# Nanobody mutations at the interface with a Leclercia VOC family protein

The target was a VOC family protein from Leclercia: MSLTTGVHHIGLAVSKLEESAGFFTKLLGWEEVKQREDYPAIFVRDGAIMITLWKTQTEEPVNFDRKKNVGLHHLALRVKTKAALFEILEVLKANNIEIEFEPALIREGPSMHMMCYDPSGIRIEFHYSE

The starting nanobody, numbered sequentially along its chain, was: EVQLVESGGGLVQPGGSLRLSCAASGGTISTSIMGWFRQAPGKEREFVAAIIVRDGVTAYADSVKGRFTISADNSKNTAYLQMNSLKPEDTAVYYCAKLHRSGQDDWGQGTLVTVSS

Predicted structure:
Amino acid sequence: MSLTTGVHHIGLAVSKLEESAGFFTKLLGWEEVKQREDYPAIFVRDGAIMITLWKTQTEEPVNFDRKKNVGLHHLALRVKTKAALFEILEVLKANNIEIEFEPALIREGPSMHMMCYDPSGIRIEFHYSE
Amino acid sequence: EVQLVESGGGLVQPGGSLRLSCAASGGTISTSIMGWFRQAPGKEREFVAAIIVRDGVTAYADSVKGRFTISADNSKNTAYLQMNSLKPEDTAVYYCAKLHRSGQDDWGQGTLVTVSS
């Protein structure tokens, strides 16, 4: 029996706070649930998890780099259907989001995924499994 | 109830071309996401291509990118897969699908494509 029951939230340091928040709310349909002006920070939610977005505290932040920086390699978000995965592709292309790869099988399938970067350069995966 | 009927499969030599058709009835494809999947013997069904019909946004598996083209003709309620530069590895039963947000997708019965000398 594990002593934890799941992820409560994930805090992300972002260099482009409004754009990164819009990625979740405007593009993915997440809800903005709180804003802190003092940090600043914006909290967003999809009904399963919360992501708290915190503006980097310098004008020269160190970029996300999964190969050099200890920390996040990527964040994977579950999607419910194959259709949802392609709808996300449509939205990301329409909004000039950098796509690393389009929907593809995971190994021999049937699961599918795709990979992109949010406006602050954080690596985001969308993952469909049956 | 949407019904999908594939046609255009057959035997073709390596380097050849085929055009698959997916005729839909019982519902329009104009607001749909239409896809092609394929299944080779002993393998899982794999994604080939998809089109969001209303705006023409497409996606392709890496293995077919540059060789296959998905399209749709709303006036004929039909999706197409143009397959060029065919390879033996493309041999499979090809299935057309209409993808739904519910996850209860509609599938055709499939058409066999064999690429062999």

All structures and binding outcomes here were computational predictions, not experimental measurements.

## 1. R54F+L99Q

The first design combined R54F in CDR2 with L99Q in CDR3 and was expected to be a much weaker binder than the starting nanobody. Arg54 had formed a salt bridge with target Glu90, while Leu99 had rested against target Lys82, Ala83 and Phe86. The mutant could not be placed reliably. Losing the charge pair, putting a polar amide on a largely nonpolar patch, or both may have been responsible.

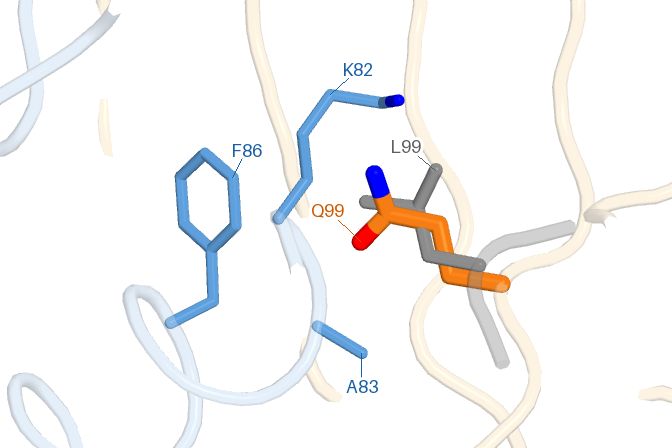
L99Q is laid onto the earlier pose, with the old side chain gray, the new one orange and target Lys82, Ala83 and Phe86 blue. The close-ups each come from a single predicted structure, whose polar contacts are dashed; a bond that most other predictions lack is treated as absent in the text.

## 2. I33L+I52L

I33L+I52L also gave a much weaker expected binder than the start. Ile33 in CDR1 had contacted target Ala83 and Phe86, and Ile52 in CDR2 had met Phe86 and Glu90. No dependable binding mode remained. Leucine is as hydrophobic as isoleucine but branches farther from the backbone, which suggested that shape mattered at one or both sites.

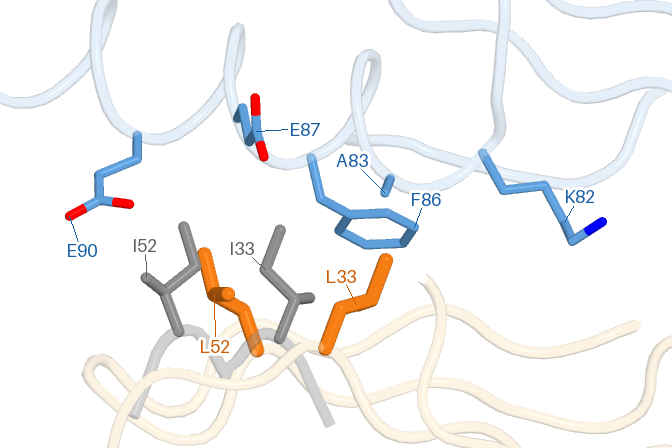
I33L and I52L are shown with target Lys82, Ala83, Phe86, Glu87 and Glu90.

## 3. R101A

With R101A in CDR3, the nanobody was expected to bind more weakly than the start. Arg101 had lain against target Glu87 and formed a salt bridge with it. Alanine has neither the reach nor the charge for that interaction, which probably explained the decline, although the mutant's placement was uncertain.

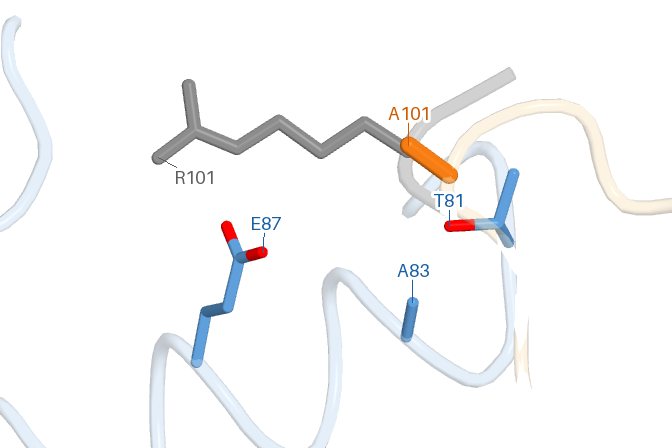
R101A is shown with target Thr81, Ala83 and Glu87.

## 4. D55S

The CDR2 mutation D55S was expected to make a stronger binder, and it became the best design so far. Asp55 had held its negative charge close to that of target Glu90. Ser55 stayed against the glutamate and formed a hydrogen bond with it, plausibly turning a repulsion into an attraction. Elsewhere, binder Arg101 gained a backbone hydrogen bond to target Thr81. Subsequent designs were made from this background.

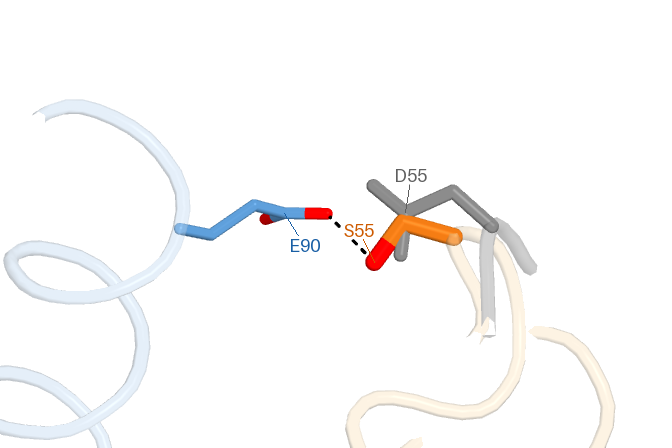
D55S is shown beside target Glu90.

## 5. L99Q+R101K

Adding L99Q+R101K to CDR3 produced a design expected to bind far more weakly than D55S alone. Leu99 had contacted target Lys82, Ala83 and Phe86, and Arg101 had engaged Thr81 and Glu87; the mutant had no trustworthy pose. Lysine preserves the positive charge but lacks arginine's broad hydrogen-bonding group. L99Q had now appeared in two poor designs, but never alone, so its share was unresolved.

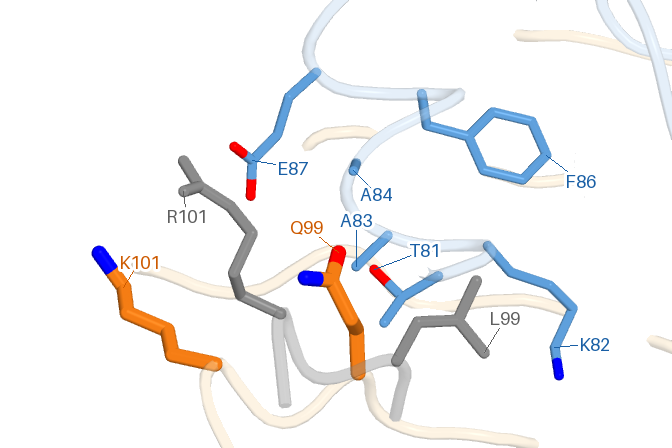
L99Q and R101K are laid onto the earlier pose near target Thr81, Lys82, Ala83, Phe86 and Glu87.

## 6. H100L

H100L in CDR3 left expected binding essentially unchanged and was not carried forward. Both histidine and leucine only grazed target Thr81 and Ala83. Although it lay between two interface residues, position 100 apparently made too little contact for this change in chemistry to matter.

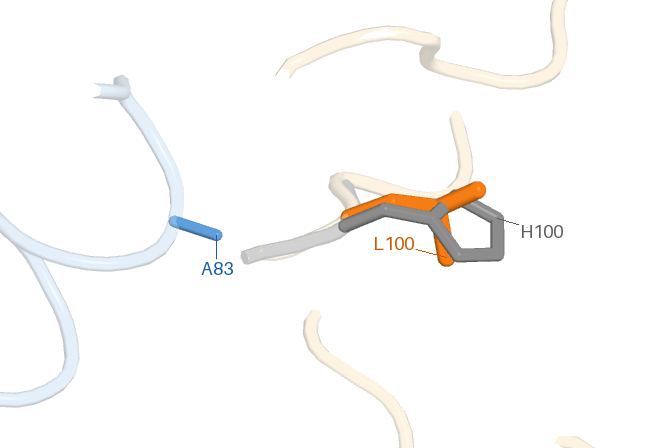
H100L is shown beside target Ala83.

## 7. V57H+G103T

A much weaker binder than the best design so far was expected from V57H+G103T. Val57 in CDR2 had sat against target Leu89 and Glu90, whereas Gly103 in CDR3 had only brushed Thr81. The new complex could not be modelled with confidence. The larger histidine may have fitted poorly, or threonine may have restricted a loop that needed glycine's flexibility; the pair did not separate these possibilities.

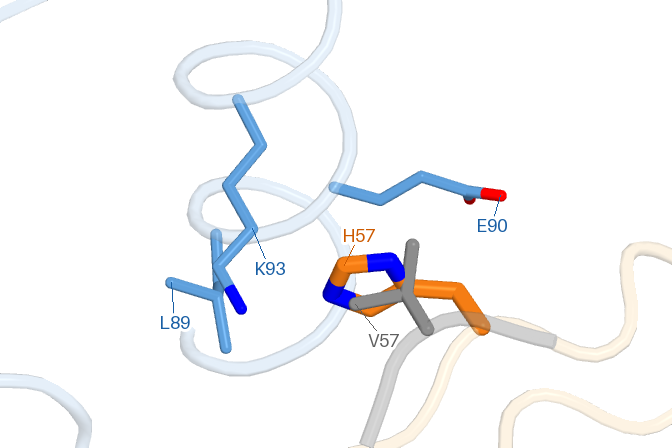
V57H is shown with target Leu89, Glu90 and Lys93.

## 8. V57N

V57N, made alone in the D55S background, was expected to weaken binding. Where valine had contacted both Leu89 and Glu90 of the target, asparagine lost the leucine and scarcely reached the glutamate. A polar amide was probably a poor substitute for a compact hydrocarbon group next to Leu89.

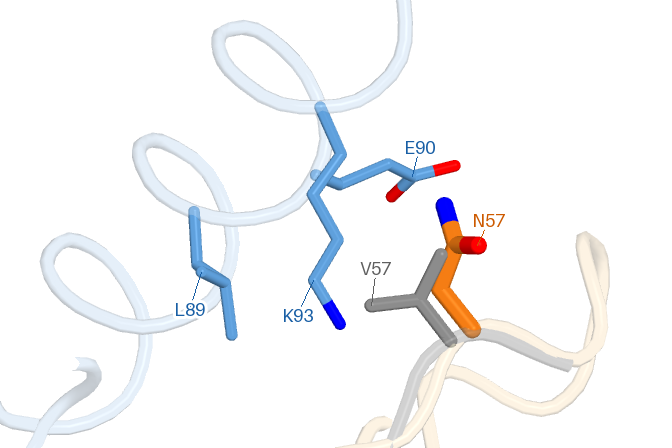
V57N is shown with target Leu89, Glu90 and Lys93.

## 9. D105F

The design carrying D105F in CDR3 was expected to be a far weaker binder than the best so far. Asp105 had formed a salt bridge with target Lys82. The mutant adopted a different pose, in which Phe105 lay against target Leu89 and Glu90. The shift suggested that the charge pair had helped to orient the nanobody and that the new aromatic contacts did not compensate.

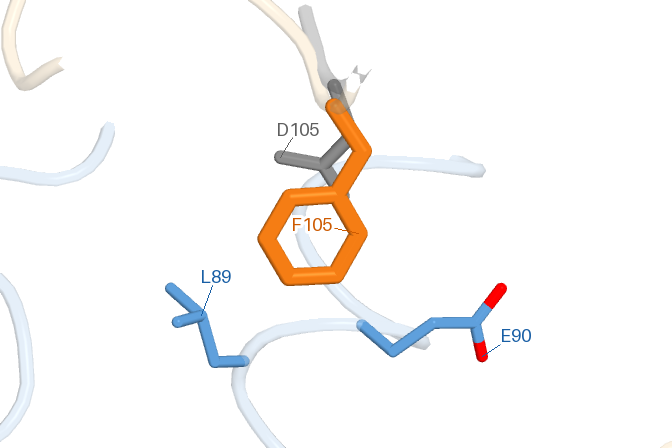
D105F is shown with target Leu89 and Glu90, with the old binder laid onto the new pose.

## 10. I52Q

Introducing I52Q into CDR2 made for a much weaker expected binder. Ile52 had touched both Phe86 and Glu90 of the target, but Gln52 retained only Glu90. The loss of hydrophobic contact with the Phe86 ring was the likely cause, pointing to a need for a nonpolar side chain here.

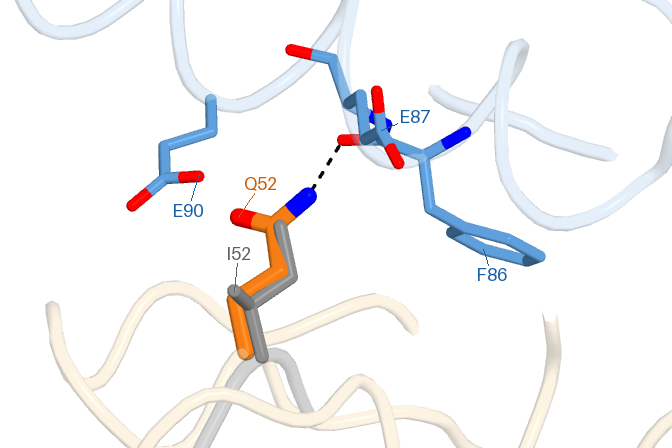
I52Q is shown with target Phe86, Glu87 and Glu90.

## 11. D105N

D105N was expected to bind much more weakly than the best design so far. The original aspartate had paired with target Lys82, whereas the asparagine mutant had no well-defined position on the target. Because asparagine is nearly the same size and shape but neutral, the comparison implicated the negative charge itself.

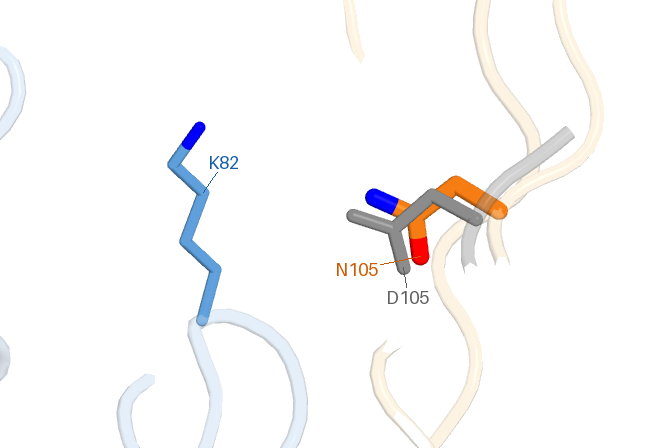
D105N is shown beside target Lys82.

## 12. S55A

S55A in CDR2 yielded a weaker expected binder than its serine parent. Ala55 still rested against target Glu90 but could not make the hydrogen bond. Nearby, binder Val57 exchanged its contact with Glu90 for one with target Lys93. Since alanine is also uncharged, serine's value seemed to include its hydroxyl as well as the absence of repulsion.

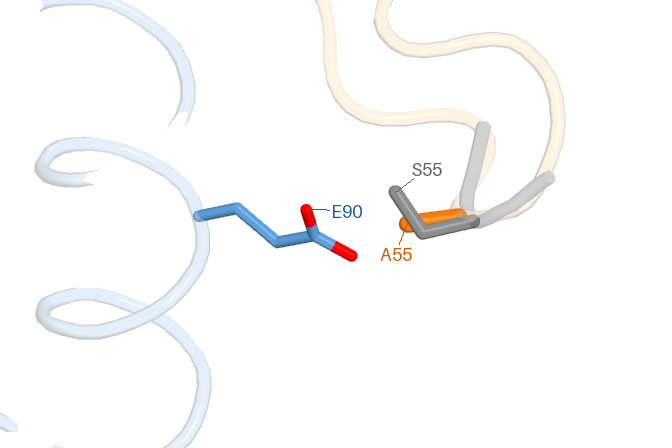
S55A is shown beside target Glu90.

## 13. R101H

With R101H, the design was expected to be a weaker binder than the best so far. His101 remained against target Glu87 and hydrogen-bonded to it, but the salt bridge and the backbone hydrogen bond to target Thr81 were gone. The shorter, mostly neutral histidine appeared to replace only part of what arginine had supplied.

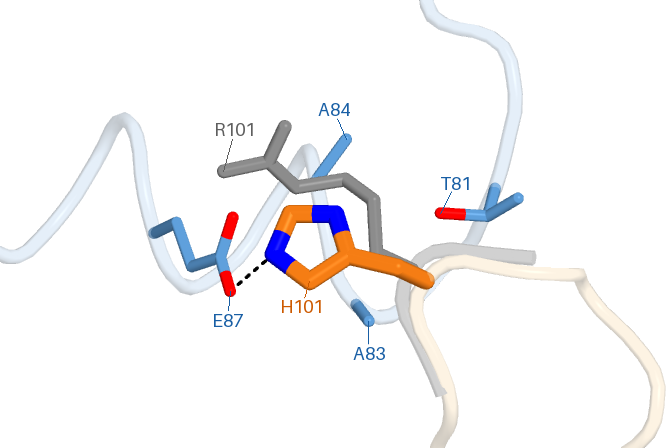
R101H is shown with target Thr81, Ala83, Ala84 and Glu87.

## 14. R101N+D105W

Weaker binding was expected for the CDR3 pair R101N+D105W. The salt bridges to target Glu87 and Lys82 were both removed, and the nanobody docked differently. Asn101 now met target Ala94, while Trp105 lay against Glu87 and hydrogen-bonded to it. The decline was smaller than with D105F or D105N, perhaps because the new arrangement offered some compensation.

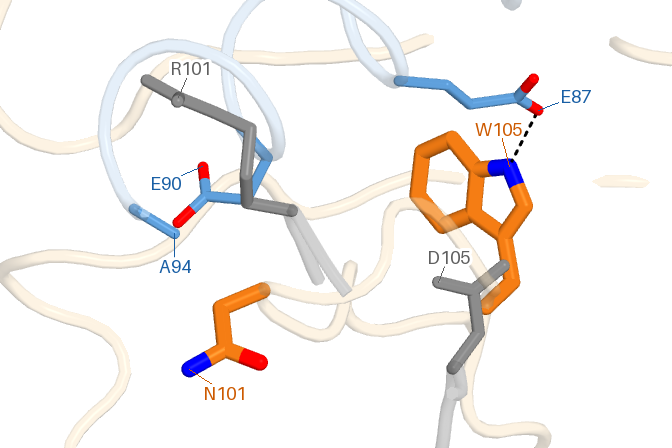
R101N and D105W are shown with target Glu87, Glu90 and Ala94, with the old binder laid onto the new pose.

## 15. D105S

D105S was expected to leave the nanobody a much weaker binder than the best design so far. In place of the salt bridge to target Lys82, Ser105 made no persistent contact with the target. The same substitution had helped at position 55, plausibly because that aspartate faced a like charge, whereas this one faced an opposite charge.

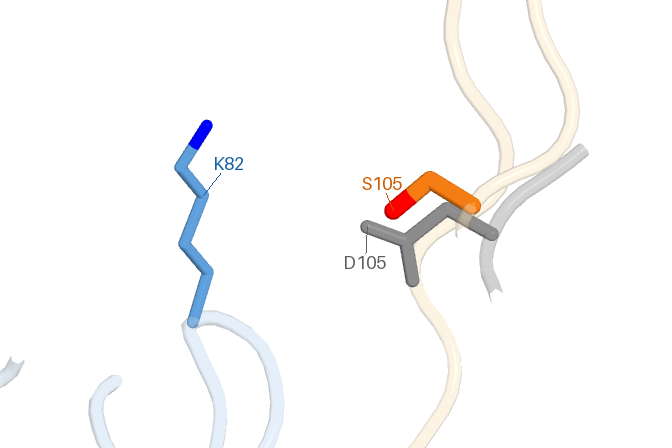
D105S is shown beside target Lys82.

## 16. S55G

The S55G design was expected to bind more weakly than its parent. Glycine lost the hydrogen bond to target Glu90 and kept only a glancing contact with it. Together with S55A, this supported the inference that the serine hydroxyl made a useful contribution, although added loop flexibility may also have played a part.

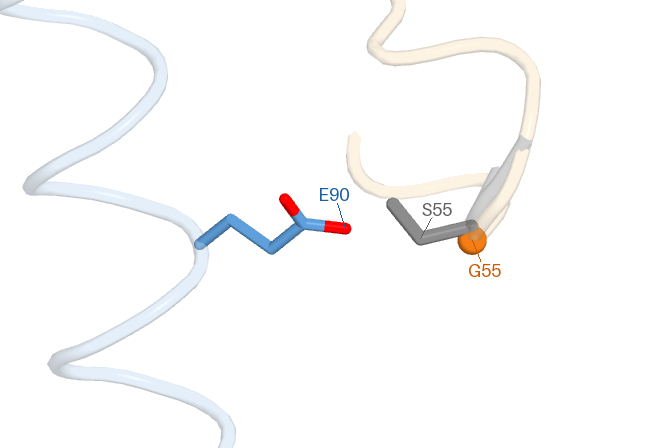
S55G is shown beside target Glu90.

## 17. I52V+Q104N

Combining I52V in CDR2 with Q104N in CDR3 gave a stronger expected binder, and both joined D55S in the best design so far. Val52 kept isoleucine's contacts with target Phe86 and Glu90, and neither Gln104 nor Asn104 made lasting contact with the target. The contacts therefore did not explain the gain, and neither mutation could be credited alone. Valine does share isoleucine's branching at the beta carbon, which leucine and glutamine lack, and this may be why it was accommodated.

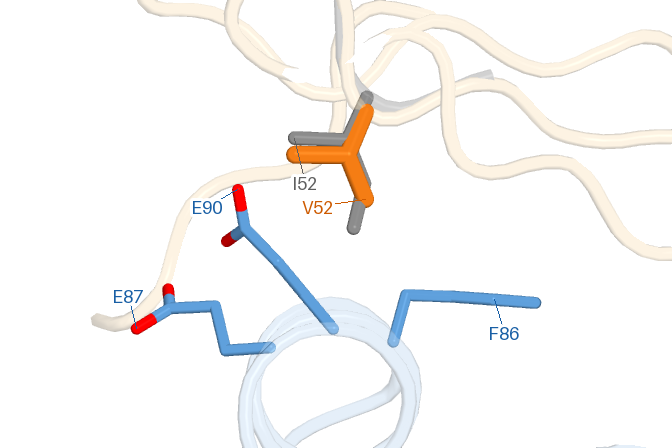
I52V is shown with target Phe86, Glu87 and Glu90.

## 18. G103P

G103P, added to CDR3 of this triple mutant, was expected to make a weaker binder and was not retained. Gly103 had lightly touched target Thr81. The mutant bound in another pose, with Pro103 just reaching target Ile99 and Glu102. With so little direct contact in either case, proline's restriction of the loop backbone was a plausible cause.

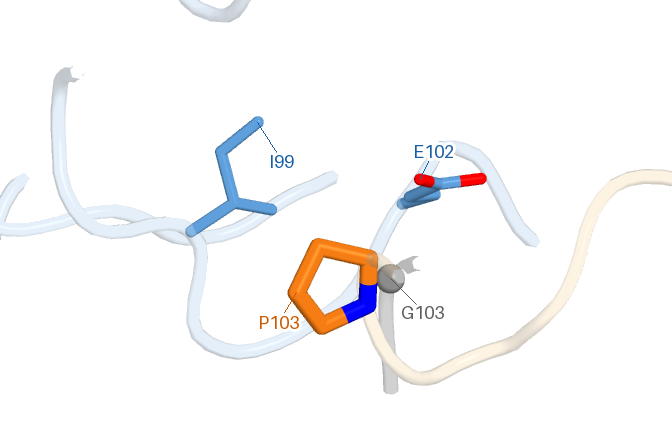
G103P is shown with target Ile99 and Glu102, with the old binder laid onto the new pose.

## The final design and the target's preferences

The best design overall was I52V+D55S+Q104N: EVQLVESGGGLVQPGGSLRLSCAASGGTISTSIMGWFRQAPGKEREFVAAIVVRSGVTAYADSVKGRFTISADNSKNTAYLQMNSLKPEDTAVYYCAKLHRSGNDDWGQGTLVTVSS

It was expected to be a much stronger binder than the starting nanobody, and its interface was predicted with moderate confidence.

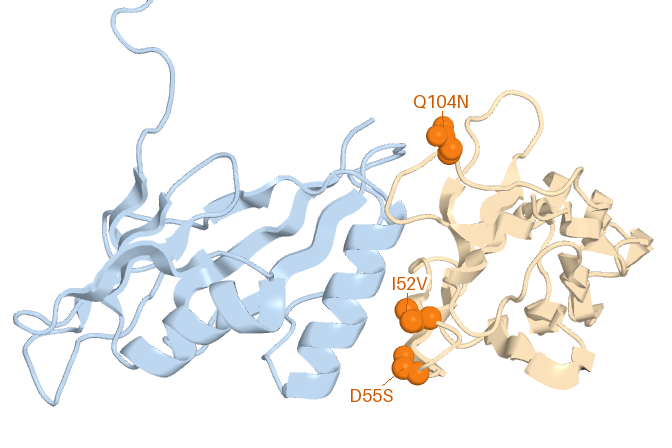
The whole final complex is shown with the target pale blue, the binder pale orange and the side chains that differ from the start as orange spheres.

The predictions favored a nonpolar surface around Phe86 on the target helix, supplied by binder Ile33, Phe47, Ala50, Val52, Ala59 and Leu99. Framework Phe47 also reached target Leu105 and Met112, while Phe37 lay against target Lys82. The framework contacts were never varied, and positions 33 and 99 were changed only alongside others, so their individual requirements remained less certain. Compact, beta-branched hydrophobic residues were preferred at binder position 52, beside Phe86, and at position 57, beside Leu89.

Around this patch, the predictions favored complementary polar partners: a negative Asp105 for target Lys82, a long, positive Arg101 for target Glu87, and a small hydrogen-bond donor, Ser55, for target Glu90. They disfavored an acidic residue facing Glu90, loss of either salt bridge, polar amides at binder positions 52 and 57, and proline in place of binder Gly103.